# Fitting a minibinder to a DUF3791 protein

A surface that mixes hydrophobic and acidic side chains poses a chemical problem: a binder must cover the nonpolar groups without stripping water from charges that it cannot pair. Here that surface belonged to a DUF3791 domain-containing protein from uncultured Duncaniella sp., and the binder was a helical protein of 69 residues. All structures and binding effects were computed from models, and none was measured.

Target sequence: MKEEIDPHTGEKWIELSKEEIKMGFLALCVEALAEIEGCDYTDMFNRMEAADITEGYILKHYEPIHTQSWENVIKELKELLAKRESK

Starting binder: SKSFRERALDEEREARKAVKLGSEVMKELGIETVADLLRYLKKNVPDEEFKILERYILIKDRVMREMNQ

Modelled complex:
């Protein structure tokens, strides 16, 4: 068995699955928008889910968007939410 | 069975608690790295709670590192 030590952290405590990382990214996006809009996390999640942003955008396009700058990701999500909630 | 929404909200609730606790501990004790945070928590929290904290703290750390690549 090989030890995989992350040179950025100095140690690897446990291995994380890709699914866990994707769900973590989704949660951070929802949390960020909730803070910007000044609403509860659950309320923001419900709004984003109704706009099909959770599974239909963030998870579907995880690979191209998760490496972008955080500022860009949040800006695009805020614009997308506003667009899909208007009509 | 539980929907995607129910599973996602439950997982996020636990993740948020873990990450908030970790941030507060780092700030209060002057801990500067995730590795030192996890080392501290391993010594000061029961094993079952530590495993939960470790998982969610590492998830956030990995997500943030990948965004800055």
């Amino acid at each position: 068995m090989k030890e995989e030590i992350d040179p950025h952290t100095g140690e690897k405590w446990i291995e994380l699955s890709k699914e866990e990382i994707k769900m973590g990214f989704l949660a951070l996006c929802v949390e960020a928008l909730a803070e910007i809009e000044g609403c509860d996390y659950t309320d923001m999640f419900n709004r984003m889910e109704a706009a099909d942003i959770t599974e239909g955008y963030i998870l579907k396009h995880y690979e191209p968007i998760h490496t972008q700058s955080w500022e860009n990701v949040i800006k695009e999500l805020k614009e997308l939410l506003a667009k899909r909630e208007s009509k | 069975s539980k929907s995607f929404r129910e599973r996602a909200l439950d997982e996020e609730r636990e993740a948020r608690k873990a990450v908030k606790l970790g941030s507060e501990v780092m700030k209060e004790l002057g801990i500067e790295t995730v590795a030192d945070l996890l080392r501290y928590l391993k010594k000061n929290v029961p094993d079952e709670e530590f495993k939960i904290l470790e998982r969610y703290i590492l998830i956030k750390d990995r997500v943030m590192r990948e965004m800055n690549q």

In the starting model, binder helix 1 lay against target M23, A27, Y41 and F45, while helix 3 ran from target W13 toward F25 and H66. Below, residues belong to the binder unless assigned to the target.

## Helix 1 and the C-terminal tail

The first candidate was E12->L + K42->Q + I59->L + M67->H. Originally, E12 touched target A27 and Y41, I59 met target L16 and E20, M67 rested on target F25 and W70, and K42 had no stable partner. In the computational screen, these mutations were predicted to weaken binding greatly.

L12 added target V30, L59 moved to target G24, and H67 hydrogen-bonded to the target backbone, while R39 lost its salt bridge to target E11. Placing polar histidine against aromatic rings may have been costly, but no mutation could be blamed individually.

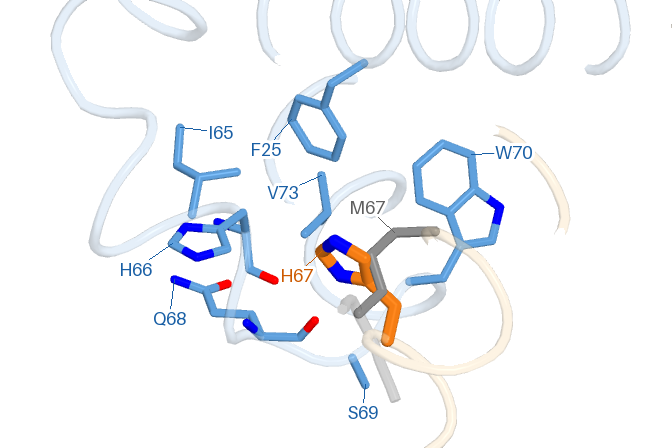
M67->H is shown near target F25, H66 and W70, with the old side chain gray, the new one orange and target residues blue. In every panel, a dashed line is a polar contact in that particular model; some don't hold up in repeat predictions, and the text doesn't count them.

The next candidate, also made from the start, was A8->Q + E11->Y + E12->L + I59->V. A8 had touched target F45, E11 had no lasting contact, and E12 and I59 sat as before. This variant's predicted binding outperformed the starting design, making it the best design so far.

Q8 reached target M23, L26 and F45, Y11 covered target M23, G24 and A27, and L12 added target V30 and F45. V59 kept isoleucine's partners. Replacing two glutamates probably suited this nonpolar patch, although the mutations were not separated.

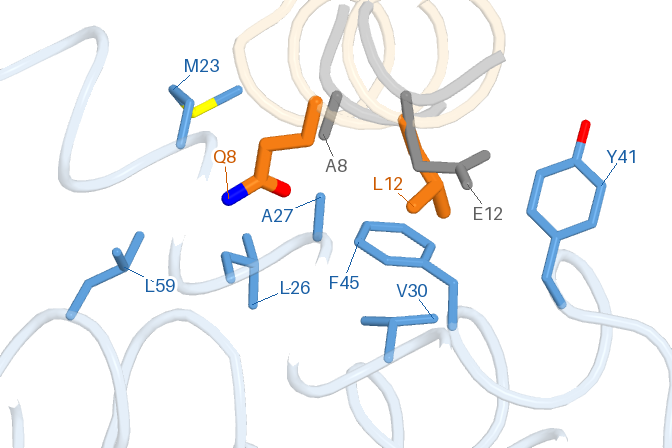
E12->L and A8->Q are shown with target M23, L26, A27, V30, Y41 and F45.

N68->Q + Q69->H altered two tail residues that had no persistent contact with the target. The computed verdict was an improved binder, and both mutations were carried forward. Binder Q68 formed backbone hydrogen bonds with target T67 and Q68 and packed against the latter, while H69 remained free. The gain plausibly came from anchoring the tail to this target loop.

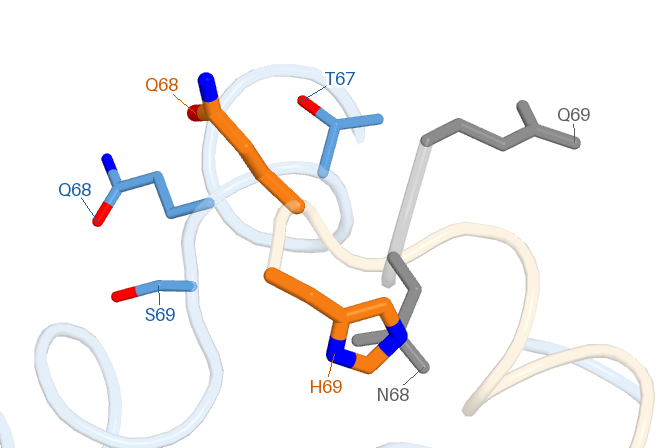
N68->Q and Q69->H are shown beside target T67, Q68 and S69.

D61->Y + Q68->N changed a noncontacting aspartate and shortened the glutamine lying against that loop. The pair decreased predicted affinity and was dropped. Y61 found no partner, and N68 kept the backbone bonds but lost the packing on target Q68. Glutamine's extra methylene may therefore have mattered, although contacts with target H8 and T9 also disappeared.

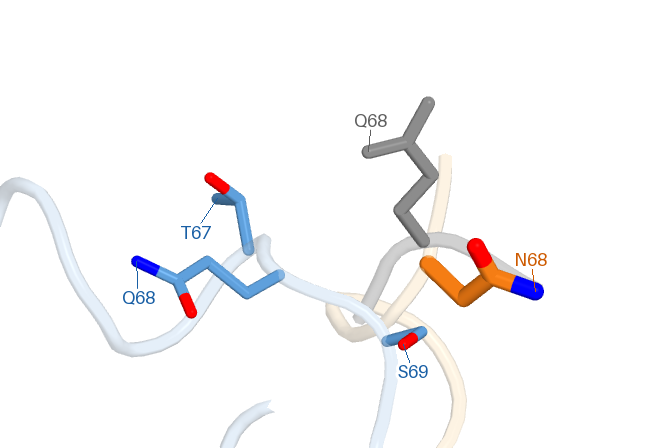
Binder Q68->N is shown beside target T67, Q68 and S69.

## Along helix 3 and into the tail

In I52->T + E54->Y, the original isoleucine had no steady partner on the target, and the glutamate lay against target I14. The prediction marked the pair as affinity-reducing. T52 made no contact and Y54 still touched target I14, while R55 and R62 lost their packing on target L16. The ring apparently added little, and either mutation could have disturbed the helix.

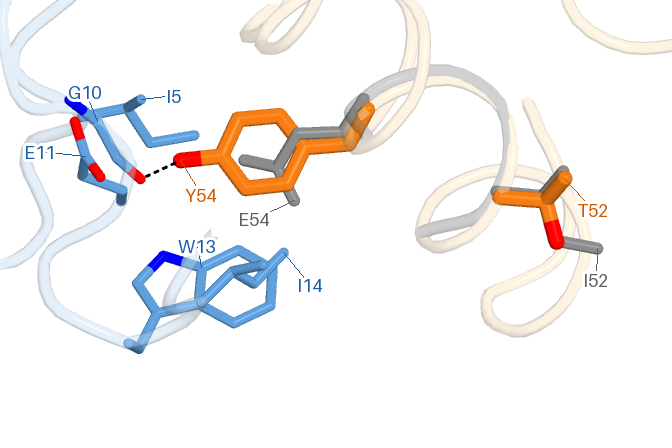
E54->Y and I52->T are shown with target E11, W13 and I14.

E54->Y + V63->I combined the same tyrosine with a mutation of the valine nestled among target I21, G24, F25 and L28. In sum, the prediction was a setback. Y54 gained a hydrogen bond to target D6, but I63 and R62 both lost target I21. The larger isoleucine may have fitted poorly so close to the target helix, though the tyrosine remained equally suspect.

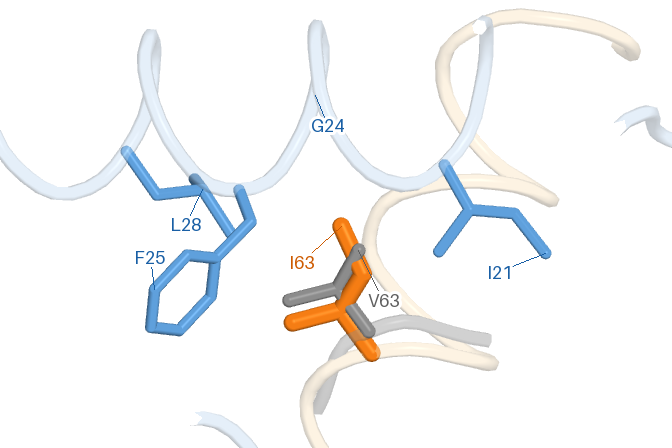
V63->I is shown among target I21, G24, F25 and L28.

K42->N + M67->F replaced a noncontacting lysine and the methionine resting on target F25 and W70. The screen predicted weaker binding. F67 additionally reached target H66, S69 and V73, yet binder Q68 lost its backbone bond to target T67. Both rings tried at position 67 appeared in poorer candidates, suggesting, without isolating the effect, that flexible methionine fitted better.

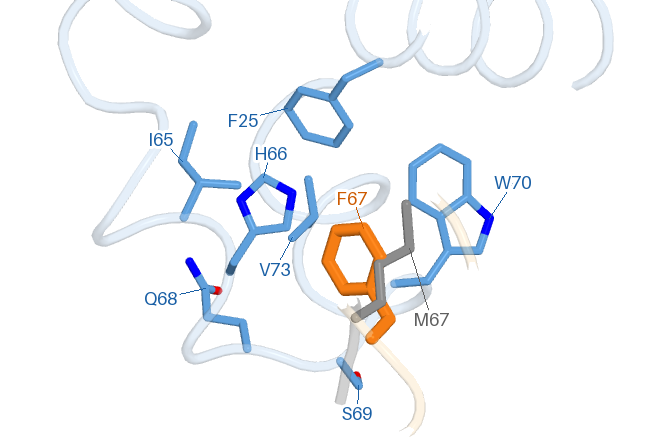
M67->F is shown with target F25, H66, S69, W70 and V73.

## Helix 1 and the acidic borders

F4->L changed a phenylalanine that by then touched target E55 and L59. The variant's modelled binding surpassed the best design so far, and it became the new parent. L4 retained only target E55, while Q8 gained a hydrogen bond to that glutamate. The smaller side chain may have let this polar pair meet, offsetting packing lost here and on target L28 and H8.

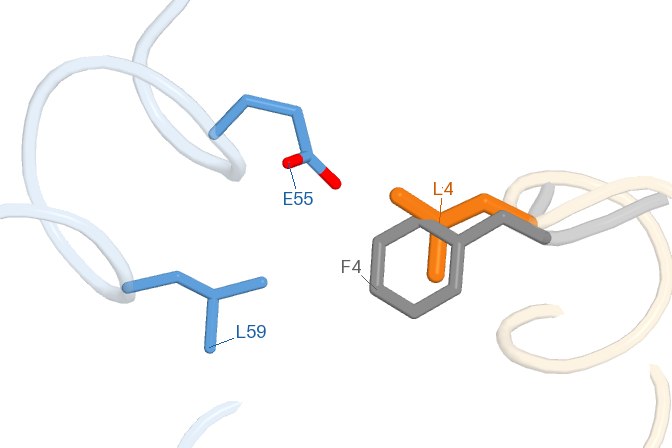
F4->L is shown beside target E55 and L59.

Next came Q8->W + L12->V + R16->F + R65->N. Q8 and L12 had covered the patch around target F45, R16 had formed a salt bridge with target E31, and R65 had grazed target T9. The computed verdict was a severely impaired binder.

W8 spread toward target V30, Y41 and T42 without bonding to target E55. V12 and F16 made only glancing contact, and N65 made none. One bulky ring apparently could not replace the lost leucine packing and polar pairings.

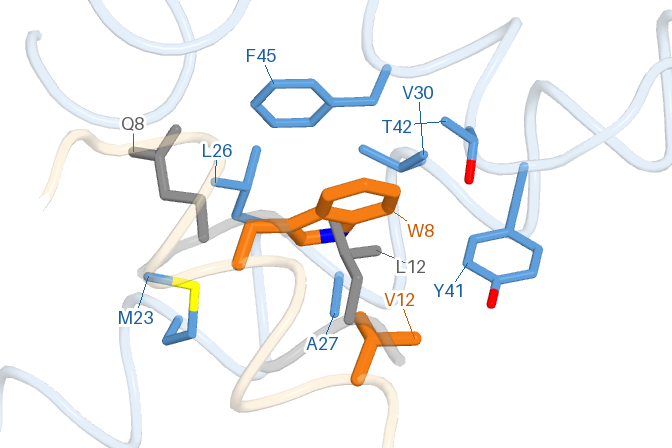
Q8->W and L12->V are shown with target M23, A27, V30, Y41 and F45.

R13->F + R55->E replaced an arginine that brushed target Y41 and another that paired with target E20. The change lowered the binder's predicted affinity. F13 remained marginal, whereas binder E55 put a negative charge beside target E20. Turning attraction into repulsion was the likely cost.

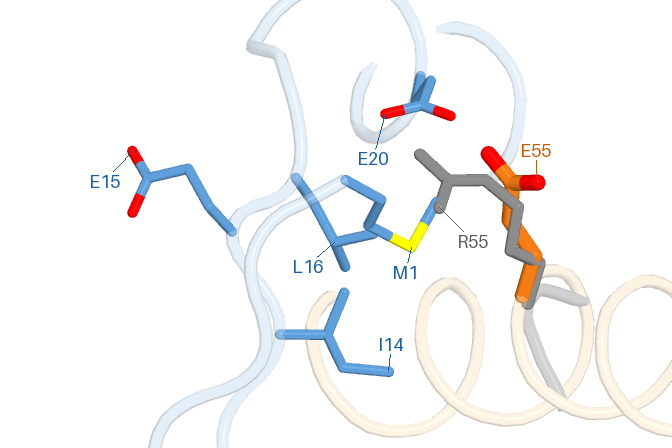
R55->E is shown near target I14, L16 and E20.

R16->Q + E54->D altered the arginine touching target E31 and Y41 and the glutamate on target I14. The pair was classed as strongly affinity-reducing in the prediction. Q16 kept target Y41 but lost the salt bridge, and D54 sat near the like charge of target E3. Both electrostatic changes probably contributed.

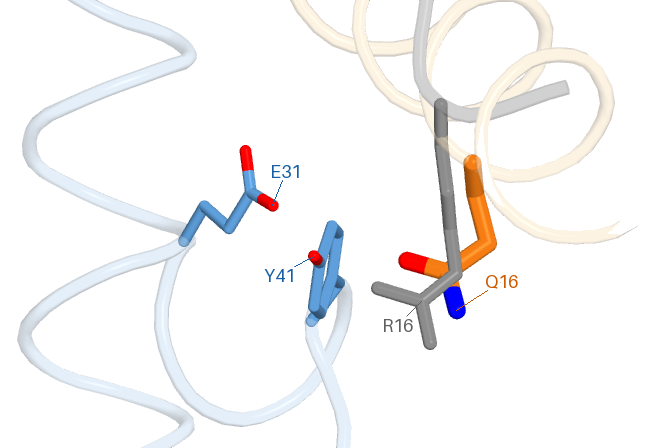
R16->Q is shown beside target E31 and Y41.

Q8->N removed one methylene from the side chain that touched target M23, L26 and F45 and bonded to target E55. The predicted result was a large setback. N8 kept all these partners, so its own contacts did not explain the result. Elsewhere, R5 lost its salt bridge to target E49 and L12 lost target Y41, perhaps because the helix adjusted to the shorter reach.

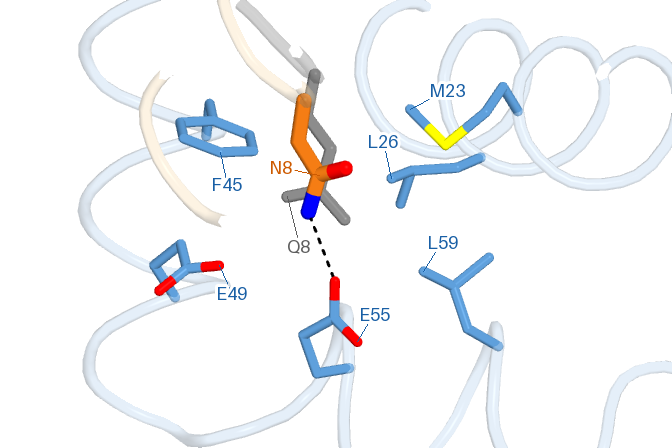
Q8->N is shown with target M23, L26, F45, E49 and E55.

Another candidate was L4->A + L12->G + R16->Y + R62->I. L4 had touched target E55, L12 the patch around target V30, R16 target E31 and Y41, and R62 target W13, L16 and I21. In the screen, the combination was predicted to weaken binding.

A4 and G12 scarcely reached the target, Y16 met target E31 without a charge to pair with it, and I62 kept only target I21. Lost packing and glycine's poor helix propensity were plausible causes, alongside the missing salt bridge.

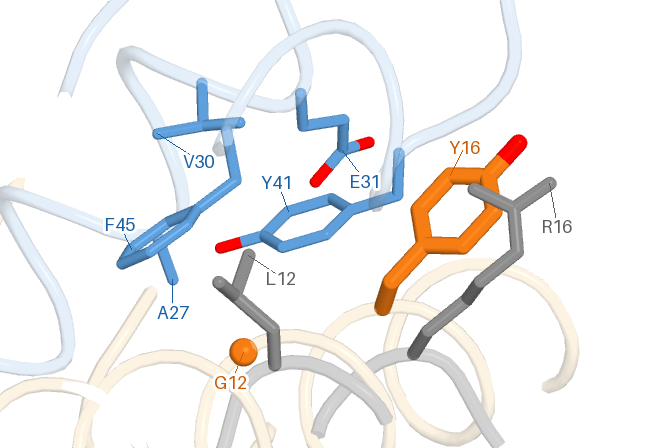
L12->G and R16->Y are shown with target A27, V30, E31, Y41 and F45.

R5->D + L9->I + L12->Q + Q68->K changed three residues surrounding target F45, plus a tail residue that now only skimmed the target loop. R5 had also bonded to target N46 and E49. Predicted binding fell far below that of the best design so far.

The binder shifted, D5, I9 and K68 had no stable contacts, and Q12 retained only target Y41. Reversing a charge near target E49 while making position 12 polar probably loosened helix 1.

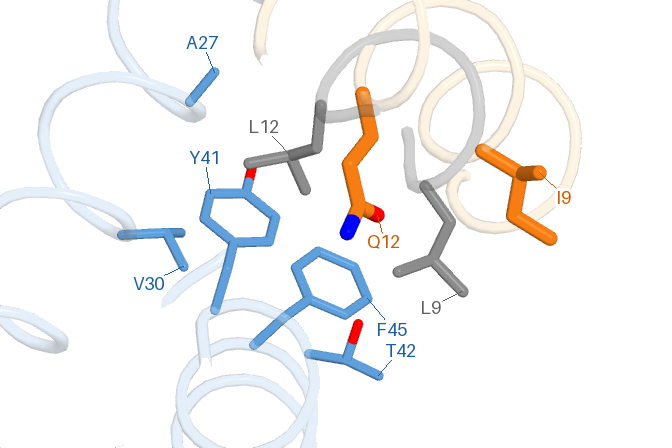
L12->Q and L9->I are shown with target A27, V30, Y41, T42 and F45.

## The charged side chains of helix 3

R62->Q replaced the arginine lying across target W13, L16 and I21. The computed verdict was a roughly equivalent binder, and arginine was retained. Q62 touched only target I21, suggesting that the other contacts brought little net benefit.

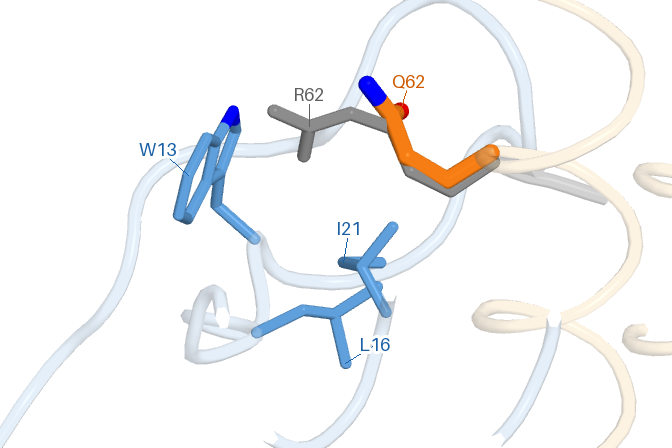
R62->Q is shown with target W13, L16 and I21.

E66->D shortened a glutamate that packed against and hydrogen-bonded to target H66. The change left predicted affinity about the same and was not adopted. D66 kept the packing without the bond. Competition from water may have made that bond worth little.

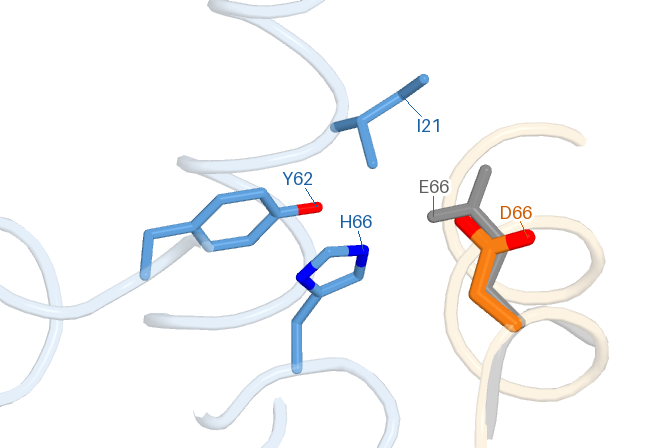
E66->D is shown near target I21, Y62 and H66.

R55->S removed the arginine paired with target E20, with no accompanying mutation. It was predicted to be affinity-reducing. Serine hardly reached the glutamate, supporting the inference from the earlier charge reversal that a long, positive side chain was useful here.

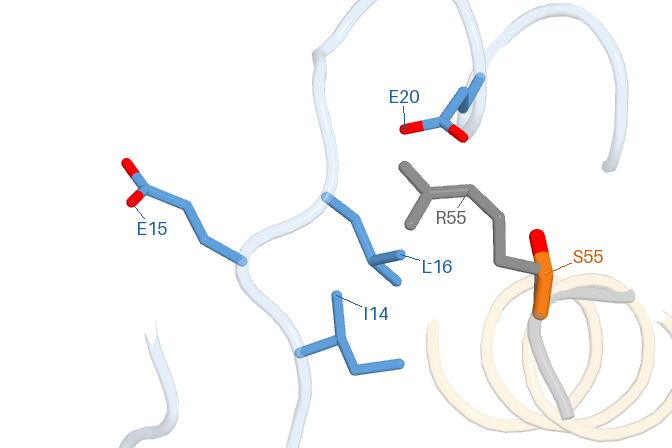
R55->S is shown near target I14, L16 and E20.

## The patch around target F45

Q8->V put a branched, nonpolar residue in place of the glutamine spanning target M23, L26, F45 and E55. The prediction amounted to a setback. V8 preserved the packing but lost the hydrogen bond. Because asparagine had kept that bond and fared worse still, glutamine's advantage probably involved its length and helix compatibility as well as its amide.

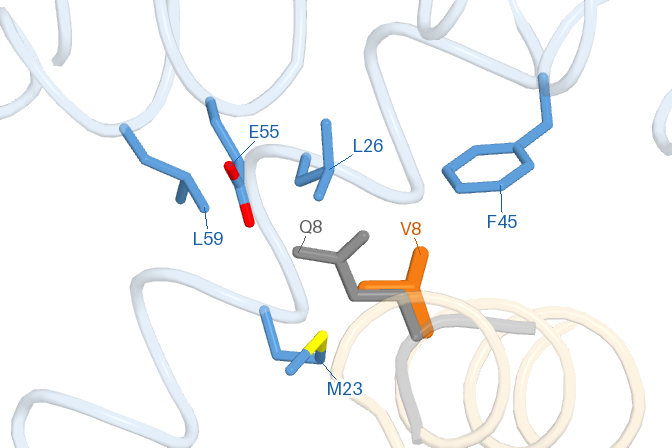
Q8->V is shown with target M23, L26, F45 and E55.

R5->W + Q8->L + R55->H + R65->S replaced the respective partners of target E49, E55 and E20, along with an arginine that grazed target T9. The screen predicted much weaker binding. W5 retained packing and a hydrogen bond to target N46 but no salt bridge, L8 touched only target M23 and F45, and H55 brushed target L16 and E20. Losing these polar pairings together was the likely cause.

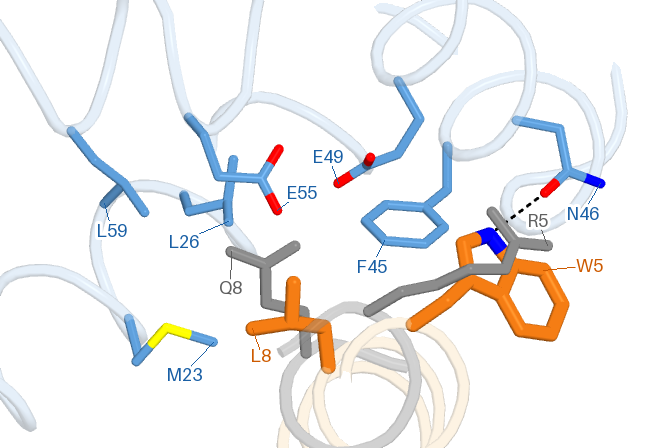
Q8->L and R5->W are shown with target M23, F45, N46, E49 and E55.

## The whole interface

The best design overall carried F4->L + A8->Q + E11->Y + E12->L + I59->V + N68->Q + Q69->H. It was predicted to bind far better than the start, and its interface was modelled with confidence.

Final binder: SKSLRERQLDYLREARKAVKLGSEVMKELGIETVADLLRYLKKNVPDEEFKILERYILVKDRVMREMQH

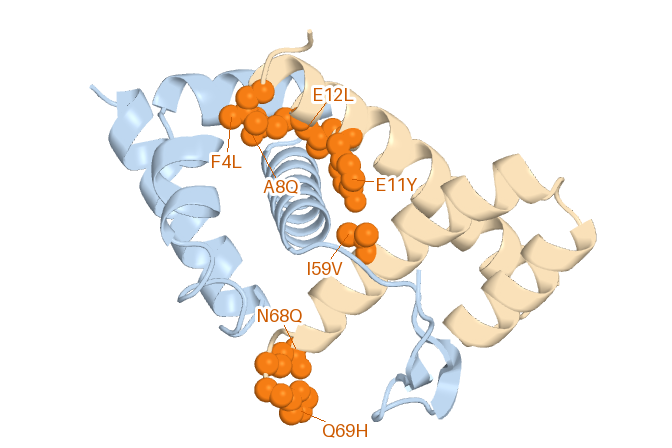
The final complex is shown with the target pale blue, the binder pale orange and side chains that differ from the start as orange spheres.

On helix 1, the predictions favored nonpolar coverage of target M23, A27, V30 and F45, supplied by Y11 and L12, which were introduced together. Single mutations favored leucine over phenylalanine at position 4 and glutamine over asparagine or valine at position 8. Around this patch and on helix 3, the preferred designs paired R5, R16 and R55 with target E49, E31 and E20, respectively, with the clearest evidence for R55.

Combined mutations more tentatively favored compact valines at positions 59 and 63, methionine at 67 and glutamine at 68, while positions 62 and 66 tolerated shorter polar residues. The predictions argued against placing acids beside target acids, shrinking position 12, or adding rings at the expense of existing salt bridges and hydrogen bonds.